The target is a KTSC domain-containing protein from Flavobacteriaceae. Its site spans a helix, the loop that follows it and several strands, and mixes hydrophobic side chains with charged and polar ones. The binder is a 126-residue nanobody. All structures here are computed, and each change in binding reflects how a structure predictor rates that variant's interface, not a measurement.

Target sequence: MTRFFKVSILISILTITISCGGKDCNSIDGSFDNYKNAMQVIKSSDFKFSDNCNTGKSSWIYDAEYYSCDGNIGYLIIETKSKNYIHSGVPIEMWNEFKNADSFGKYYNRNLKGRFRLTL

Starting nanobody: QVQLVESGGGLVQAGDSLRLSCAASGRTPRIRTMAWFRQAPGKEREFVAAIGVRFDVTYYADSVRGRFTISKDNAKNTVNLRMNSLKSEDTAIYYCAAATGLISLRSIRPSDADYWGQGTQVTVSS

Computed backbone of the complex, before any changes:
Amino acid sequence: MTRFFKVSILISILTITISCGGKDCNSIDGSFDNYKNAMQVIKSSDFKFSDNCNTGKSSWIYDAEYYSCDGNIGYLIIETKSKNYIHSGVPIEMWNEFKNADSFGKYYNRNLKGRFRLTL
Amino acid sequence: QVQLVESGGGLVQAGDSLRLSCAASGRTPRIRTMAWFRQAPGKEREFVAAIGVRFDVTYYADSVRGRFTISKDNAKNTVNLRMNSLKSEDTAIYYCAAATGLISLRSIRPSDADYWGQGTQVTVSS
């Protein structure tokens, strides 16, 4: 028997008393309600390392962004015309390989697709 | 380059609403963030609201949260700020800004902006 209501009330009271200063990326617990929530949290958090790459040569990847709290592992966001993809736990070495790939799409499909899944 | 043009400012009474628009034109590099800042006489330019252009993620200063709404219109290539329940403290020049770099919406600063509009005056009389 779970008592979510009591826990939710206490959490709400605590969040009301906590100052909403800059949010450290270390406070991200890695579990999200859905992809929209994940995007909101990632884009509203401060990261130690953030980077993007010029995807102008790709026919279907419009943008790629990488956010790492420790400079070693991070979130990879892939923007396409119709849908965005969020990967978690992506090593910075793979981000660097992606940035330097001859084909962003081929690298993504071979190395990232279906891997590094966001925890919902 | 990118040109940002604000419109919709004016003189209103406390409690009124206004809608500001920011039109972006020109050859645009990839803009990731659009934001509104404001500057009252004798004060520093302060953050009001931001929107991630592609993802519709938003962030608001505490002083305007719940009263102001930032949104985008991709067909018109505009970003809008609907300001409800205006107060005399909202009197300021409102500036549209655009950023191409990666920034946290919570942490955006004037120095993060690559492009600025010239501003539009909002005056709220009590």

Numbering runs sequentially along each chain and follows no antibody scheme. At the start, the binder's CDR1 lies against target Y62, D63 and E65. CDR2 reaches from the helix at M39, Q40 and K43 across to I77, E79 and N84. CDR3 follows the target from K43 to D46 and touches the strand residues S50 to N52. Each mutant is made from, and compared with, the parent sequence, meaning the best design up to that point.

The first mutant is L105P, in CDR3, where the binder's leucine forms a backbone-to-backbone hydrogen bond with target K43. The predicted call is reduced binding, and the mutant has no reliable pose. Proline lacks an amide hydrogen and restricts the backbone, either of which could disturb this pairing with the end of the helix.

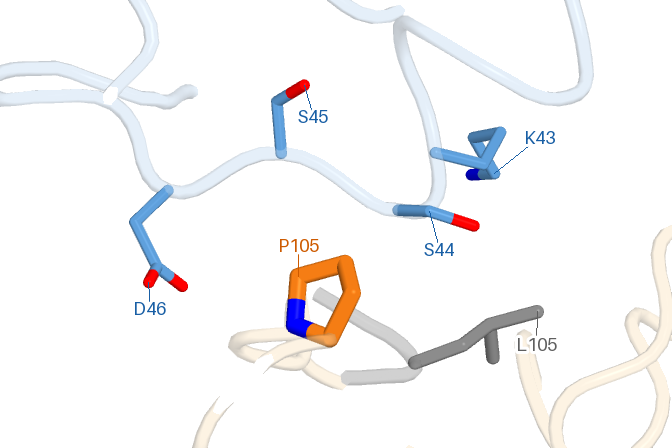
L105P laid onto the parent's pose near target K43, S44, S45 and D46, with the old side chain gray, the new one orange and target residues blue. Throughout, dashed lines are the polar contacts of just the one model drawn; the text follows the consensus of the predictions, so the two can differ.

F55S changes a CDR2 phenylalanine that rests on target M39, K43, I77, E79 and N84. This variant is predicted to engage the target less strongly than the parent sequence, and it finds no convincing placement. Serine is probably too small to cover the patch between helix and strands that the ring occupies.

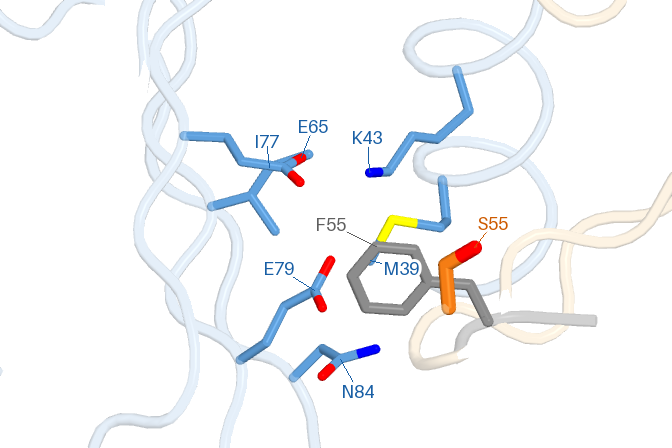
F55S with target M39, K43, I77, E79 and N84.

S104A alters a CDR3 serine that hydrogen-bonds to the backbone of target S44 and S45, and both bonds to and lies against D46. The modelled effect on binding is detrimental, with the pose left uncertain. Alanine is essentially serine without the hydroxyl, so that group likely helps hold the target loop.

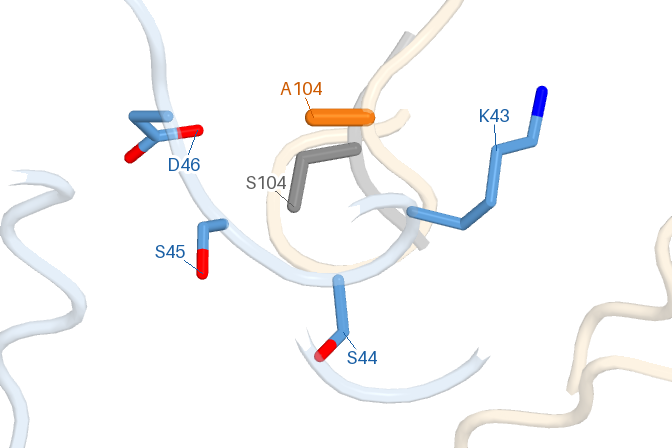
S104A beside target K43, S44, S45 and D46.

S104K replaces the same serine, with its bonds to target S44, S45 and D46, by a long, positive side chain. When introduced into this binder, it is predicted to impair binding, and no dependable pose emerges. Lysine could in principle pair with D46, but a position so near the target backbone seems to suit a short polar group.

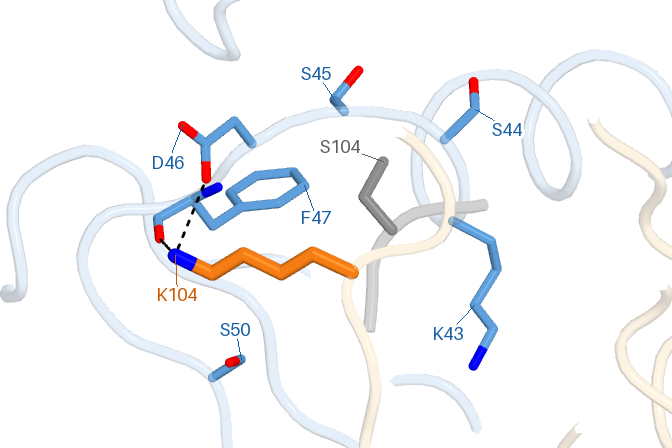
S104K among target K43, S44, S45, D46, F47 and S50.

T58W puts a large aromatic residue in CDR2, where threonine meets target Q40 through a backbone hydrogen bond. The prediction is greatly enhanced binding, and T58W joins the parent sequence. W58 keeps the same bond. Elsewhere, binder L105 gains contact with target S44, and binder R106 moves from target K23 to D24. These small shifts do not explain so large a gain, though tryptophan may steady the loop or the way the binder sits.

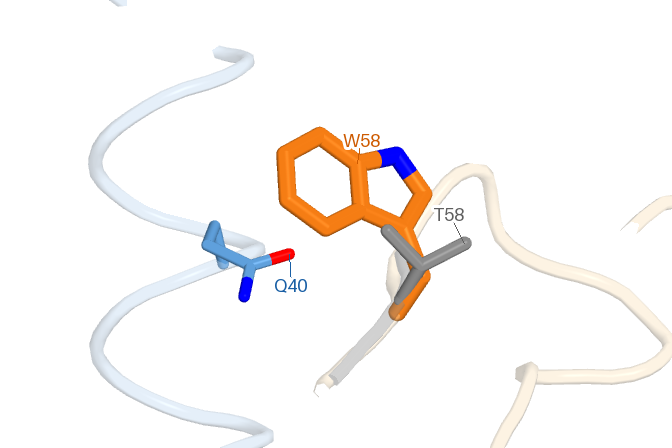
T58W next to target Q40.

R32E reverses the charge of a CDR1 arginine that lies against target N52 and forms salt bridges with D63 and E65. The variant is expected to engage the target far less strongly than the parent sequence, and its pose cannot be trusted. A carboxylate facing these acidic residues would plausibly turn attraction into repulsion.

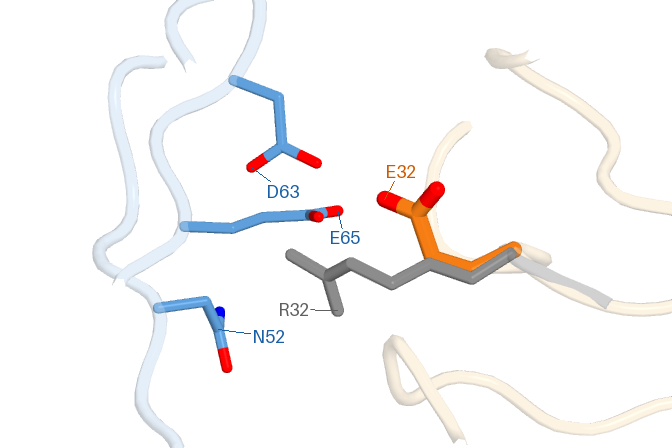
R32E laid onto the parent's pose, with target N52, D63 and E65.

R32L puts a neutral, hydrophobic side chain in place of that arginine and its contacts with target N52, D63 and E65. The computed effect on binding is detrimental. L32 only grazes N52, the salt bridges are gone, and binder F55 loses contact with target K43. The likely cost is that leucine offers the acidic pair nothing.

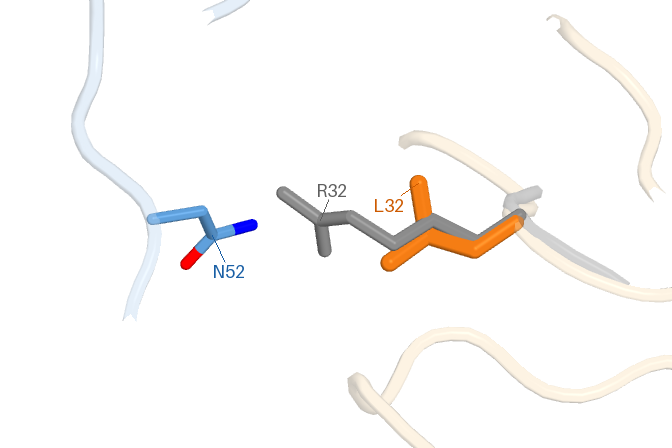
R32L near target N52, with the old binder laid onto the new pose.

S107Y enlarges a CDR3 serine whose contact is a hydrogen bond to target D46. In this binder, the change is predicted to improve binding, and it is carried forward alongside T58W. Y107 hydrogen-bonds to target D24 and rests against both D24 and D46. Binder S104 gives up its contacts with D46, and L105 its contact with target S44. Tyrosine appears to repay those losses by spanning the aspartates, with a ring for packing and a hydroxyl for bonding.

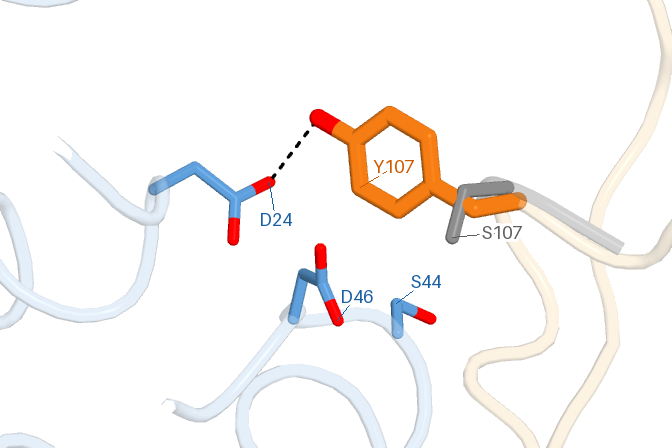
S107Y with target D24, S44 and D46.

Y107R offers a positive charge where the tyrosine bonds to target D24 and sits against D24 and D46. Here the prediction is reduced binding. R107 packs against D46 and forms a salt bridge with it, but no longer touches D24. Binder S104 recovers its bond to D46, and L105 and R106 pick up target S44. Despite these additions, the ring and its link to D24 seem to be worth more than the charge pair.

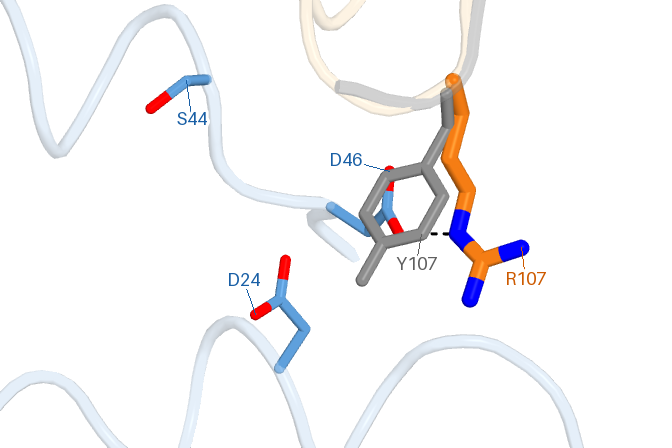
Y107R with target D24, S44 and D46.

V57E introduces an acid at a CDR2 valine nestled against M39, Q40 and K43 on the target helix. The variant is predicted to engage the target much less strongly than the parent sequence, and no clear pose is found. Although K43 is positive, the valine probably serves as a compact hydrophobic contact, in a spot where a carboxylate would be costly to bury.

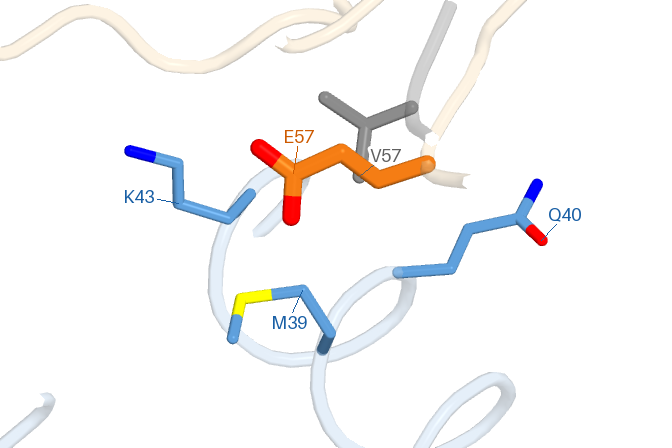
V57E against target M39, Q40 and K43.

F55H swaps one ring for another at the binder position that now touches target M39, K43, I77 and N84. The predicted effect on binding is roughly neutral, and the parent sequence keeps phenylalanine. H55 stays against M39 and hydrogen-bonds to N84, while the packing on K43 and I77 disappears. The polar bond may offset that loss. Taken with the serine mutant, this suggests that the position needs a ring's bulk but tolerates some polarity.

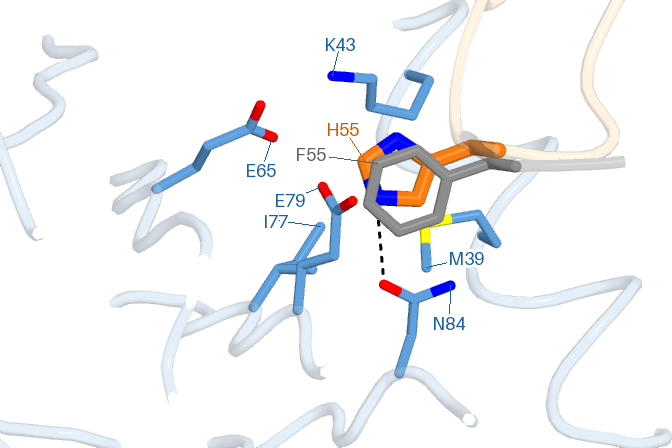
F55H with target M39, K43, I77, E79 and N84.

R32K keeps the positive charge of the CDR1 arginine that bridges to target D63 and E65 and touches N52. Once introduced, it is expected to impair binding. K32 retains both salt bridges but loses the contact with N52. Charge alone is evidently not enough, and arginine's longer reach and broad guanidinium group may fit the acidic pair better.

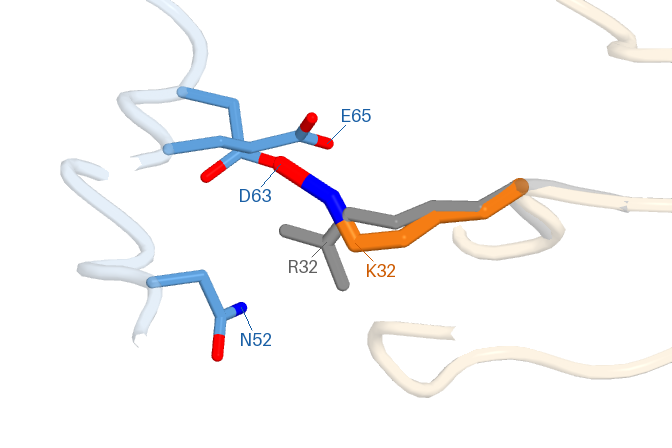
R32K with target N52, D63 and E65, the old binder laid onto the new pose.

L102Y changes a CDR3 leucine seated among target S50, D51, N52, E65 and Y67. The modelled result is sharply reduced binding, with no credible pose. Leucine is already well surrounded on these strands, so the longer, rigid tyrosine probably does not fit.

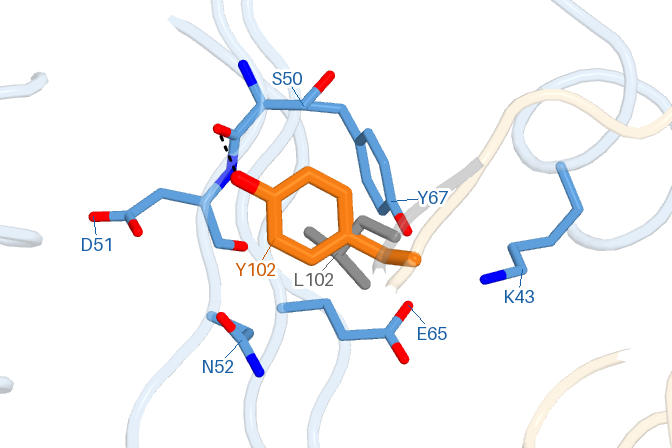
L102Y among target K43, S50, D51, N52, E65 and Y67.

R32N places a short, neutral amide where the binder's arginine reaches target N52, D63 and E65. This variant is predicted to engage the target far more weakly than the parent sequence, and its placement is unresolved. Asparagine lacks both the charge and the length of arginine, which likely leaves the acids without a partner. The contacts do not show why it fares worse than leucine.

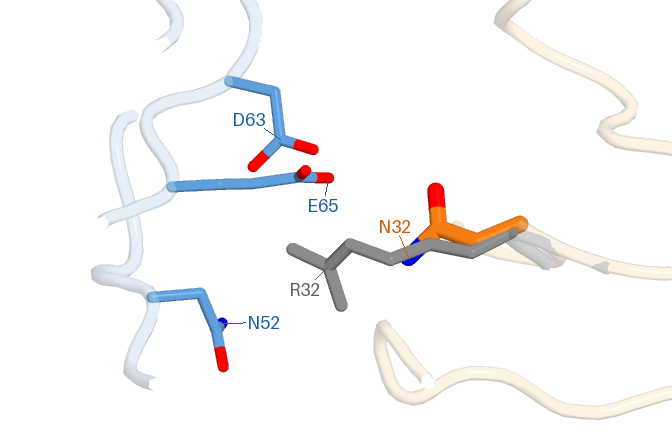
R32N laid onto the parent's pose, with target N52, D63 and E65.

Y107Q substitutes a flexible amide for the CDR3 tyrosine that bonds to target D24 and covers D24 and D46. The computed effect on binding is strongly detrimental. Q107 only rests against D46. Like arginine, it misses D24, and it has no salt bridge to compensate, which may explain the larger drop.

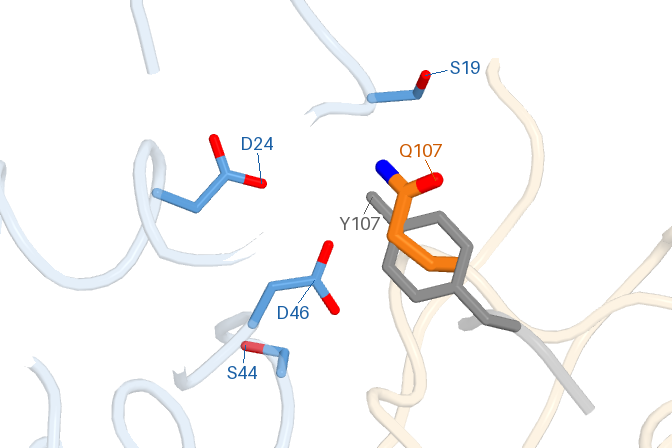
Y107Q with target S19, D24, S44 and D46.

G52D adds an acidic side chain at a CDR2 glycine that has no consistent contact with the target. When introduced, it is predicted to improve binding, and it enters the parent sequence. Binder D52 forms a salt bridge with target K43. Binder R54 gains salt bridges with target D63 and E65, although it also comes near the like charge of K43, and binder R32 and L102 lose contact with target N52. The aspartate plausibly helps both by pairing with K43 and by easing its repulsion of R54. Unlike V57E, this change supplies an acid without removing a hydrophobic contact.

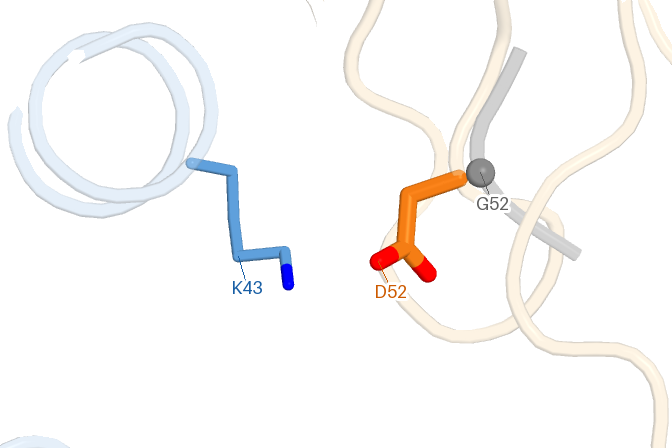
G52D beside target K43.

The best design overall carries G52D, T58W and S107Y. Its interface is confidently modelled, and its predicted binding is far better than that of the starting nanobody.

Final nanobody: QVQLVESGGGLVQAGDSLRLSCAASGRTPRIRTMAWFRQAPGKEREFVAAIDVRFDVWYYADSVRGRFTISKDNAKNTVNLRMNSLKSEDTAIYYCAAATGLISLRYIRPSDADYWGQGTQVTVSS

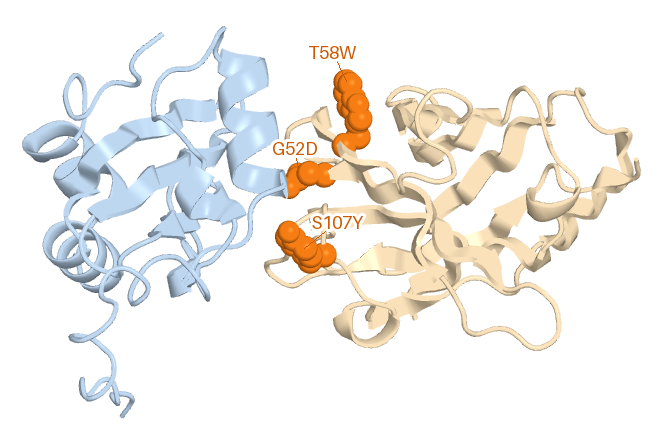
The whole final complex, with the target pale blue, the binder pale orange and the side chains that differ from the start as orange spheres.

On the target helix, the predictions favor hydrophobic cover with an acid alongside. That means valine at binder position 57 against M39, Q40 and K43, phenylalanine or histidine at 55 over M39 and N84, and aspartate at 52 to pair with K43. Tryptophan is favored at 58, where it bonds to target Q40 through the backbone and, in the final model, lies against K36.

On the strands, the predictions favor positive charge facing target D63 and E65. Arginine is the best residue tried at binder position 32, and R54 joins it in the final model, while binder R30 pairs with target E79. Leucine suits position 102, against target S50, D51, E65 and Y67. Along the end of the helix and the loop, they favor serine at 104 for the backbone of target S44 and S45, an intact backbone bond from 105 to K43, and tyrosine at 107 to span D24 and D46.

The predictions argue against an acid at binder position 32 or 57, shorter or neutral side chains at 32, serine at 55, tyrosine at 102, alanine or lysine at 104, and proline at 105. They also disfavor trading the ring at 107 for glutamine or arginine, even where the trade brings a salt bridge.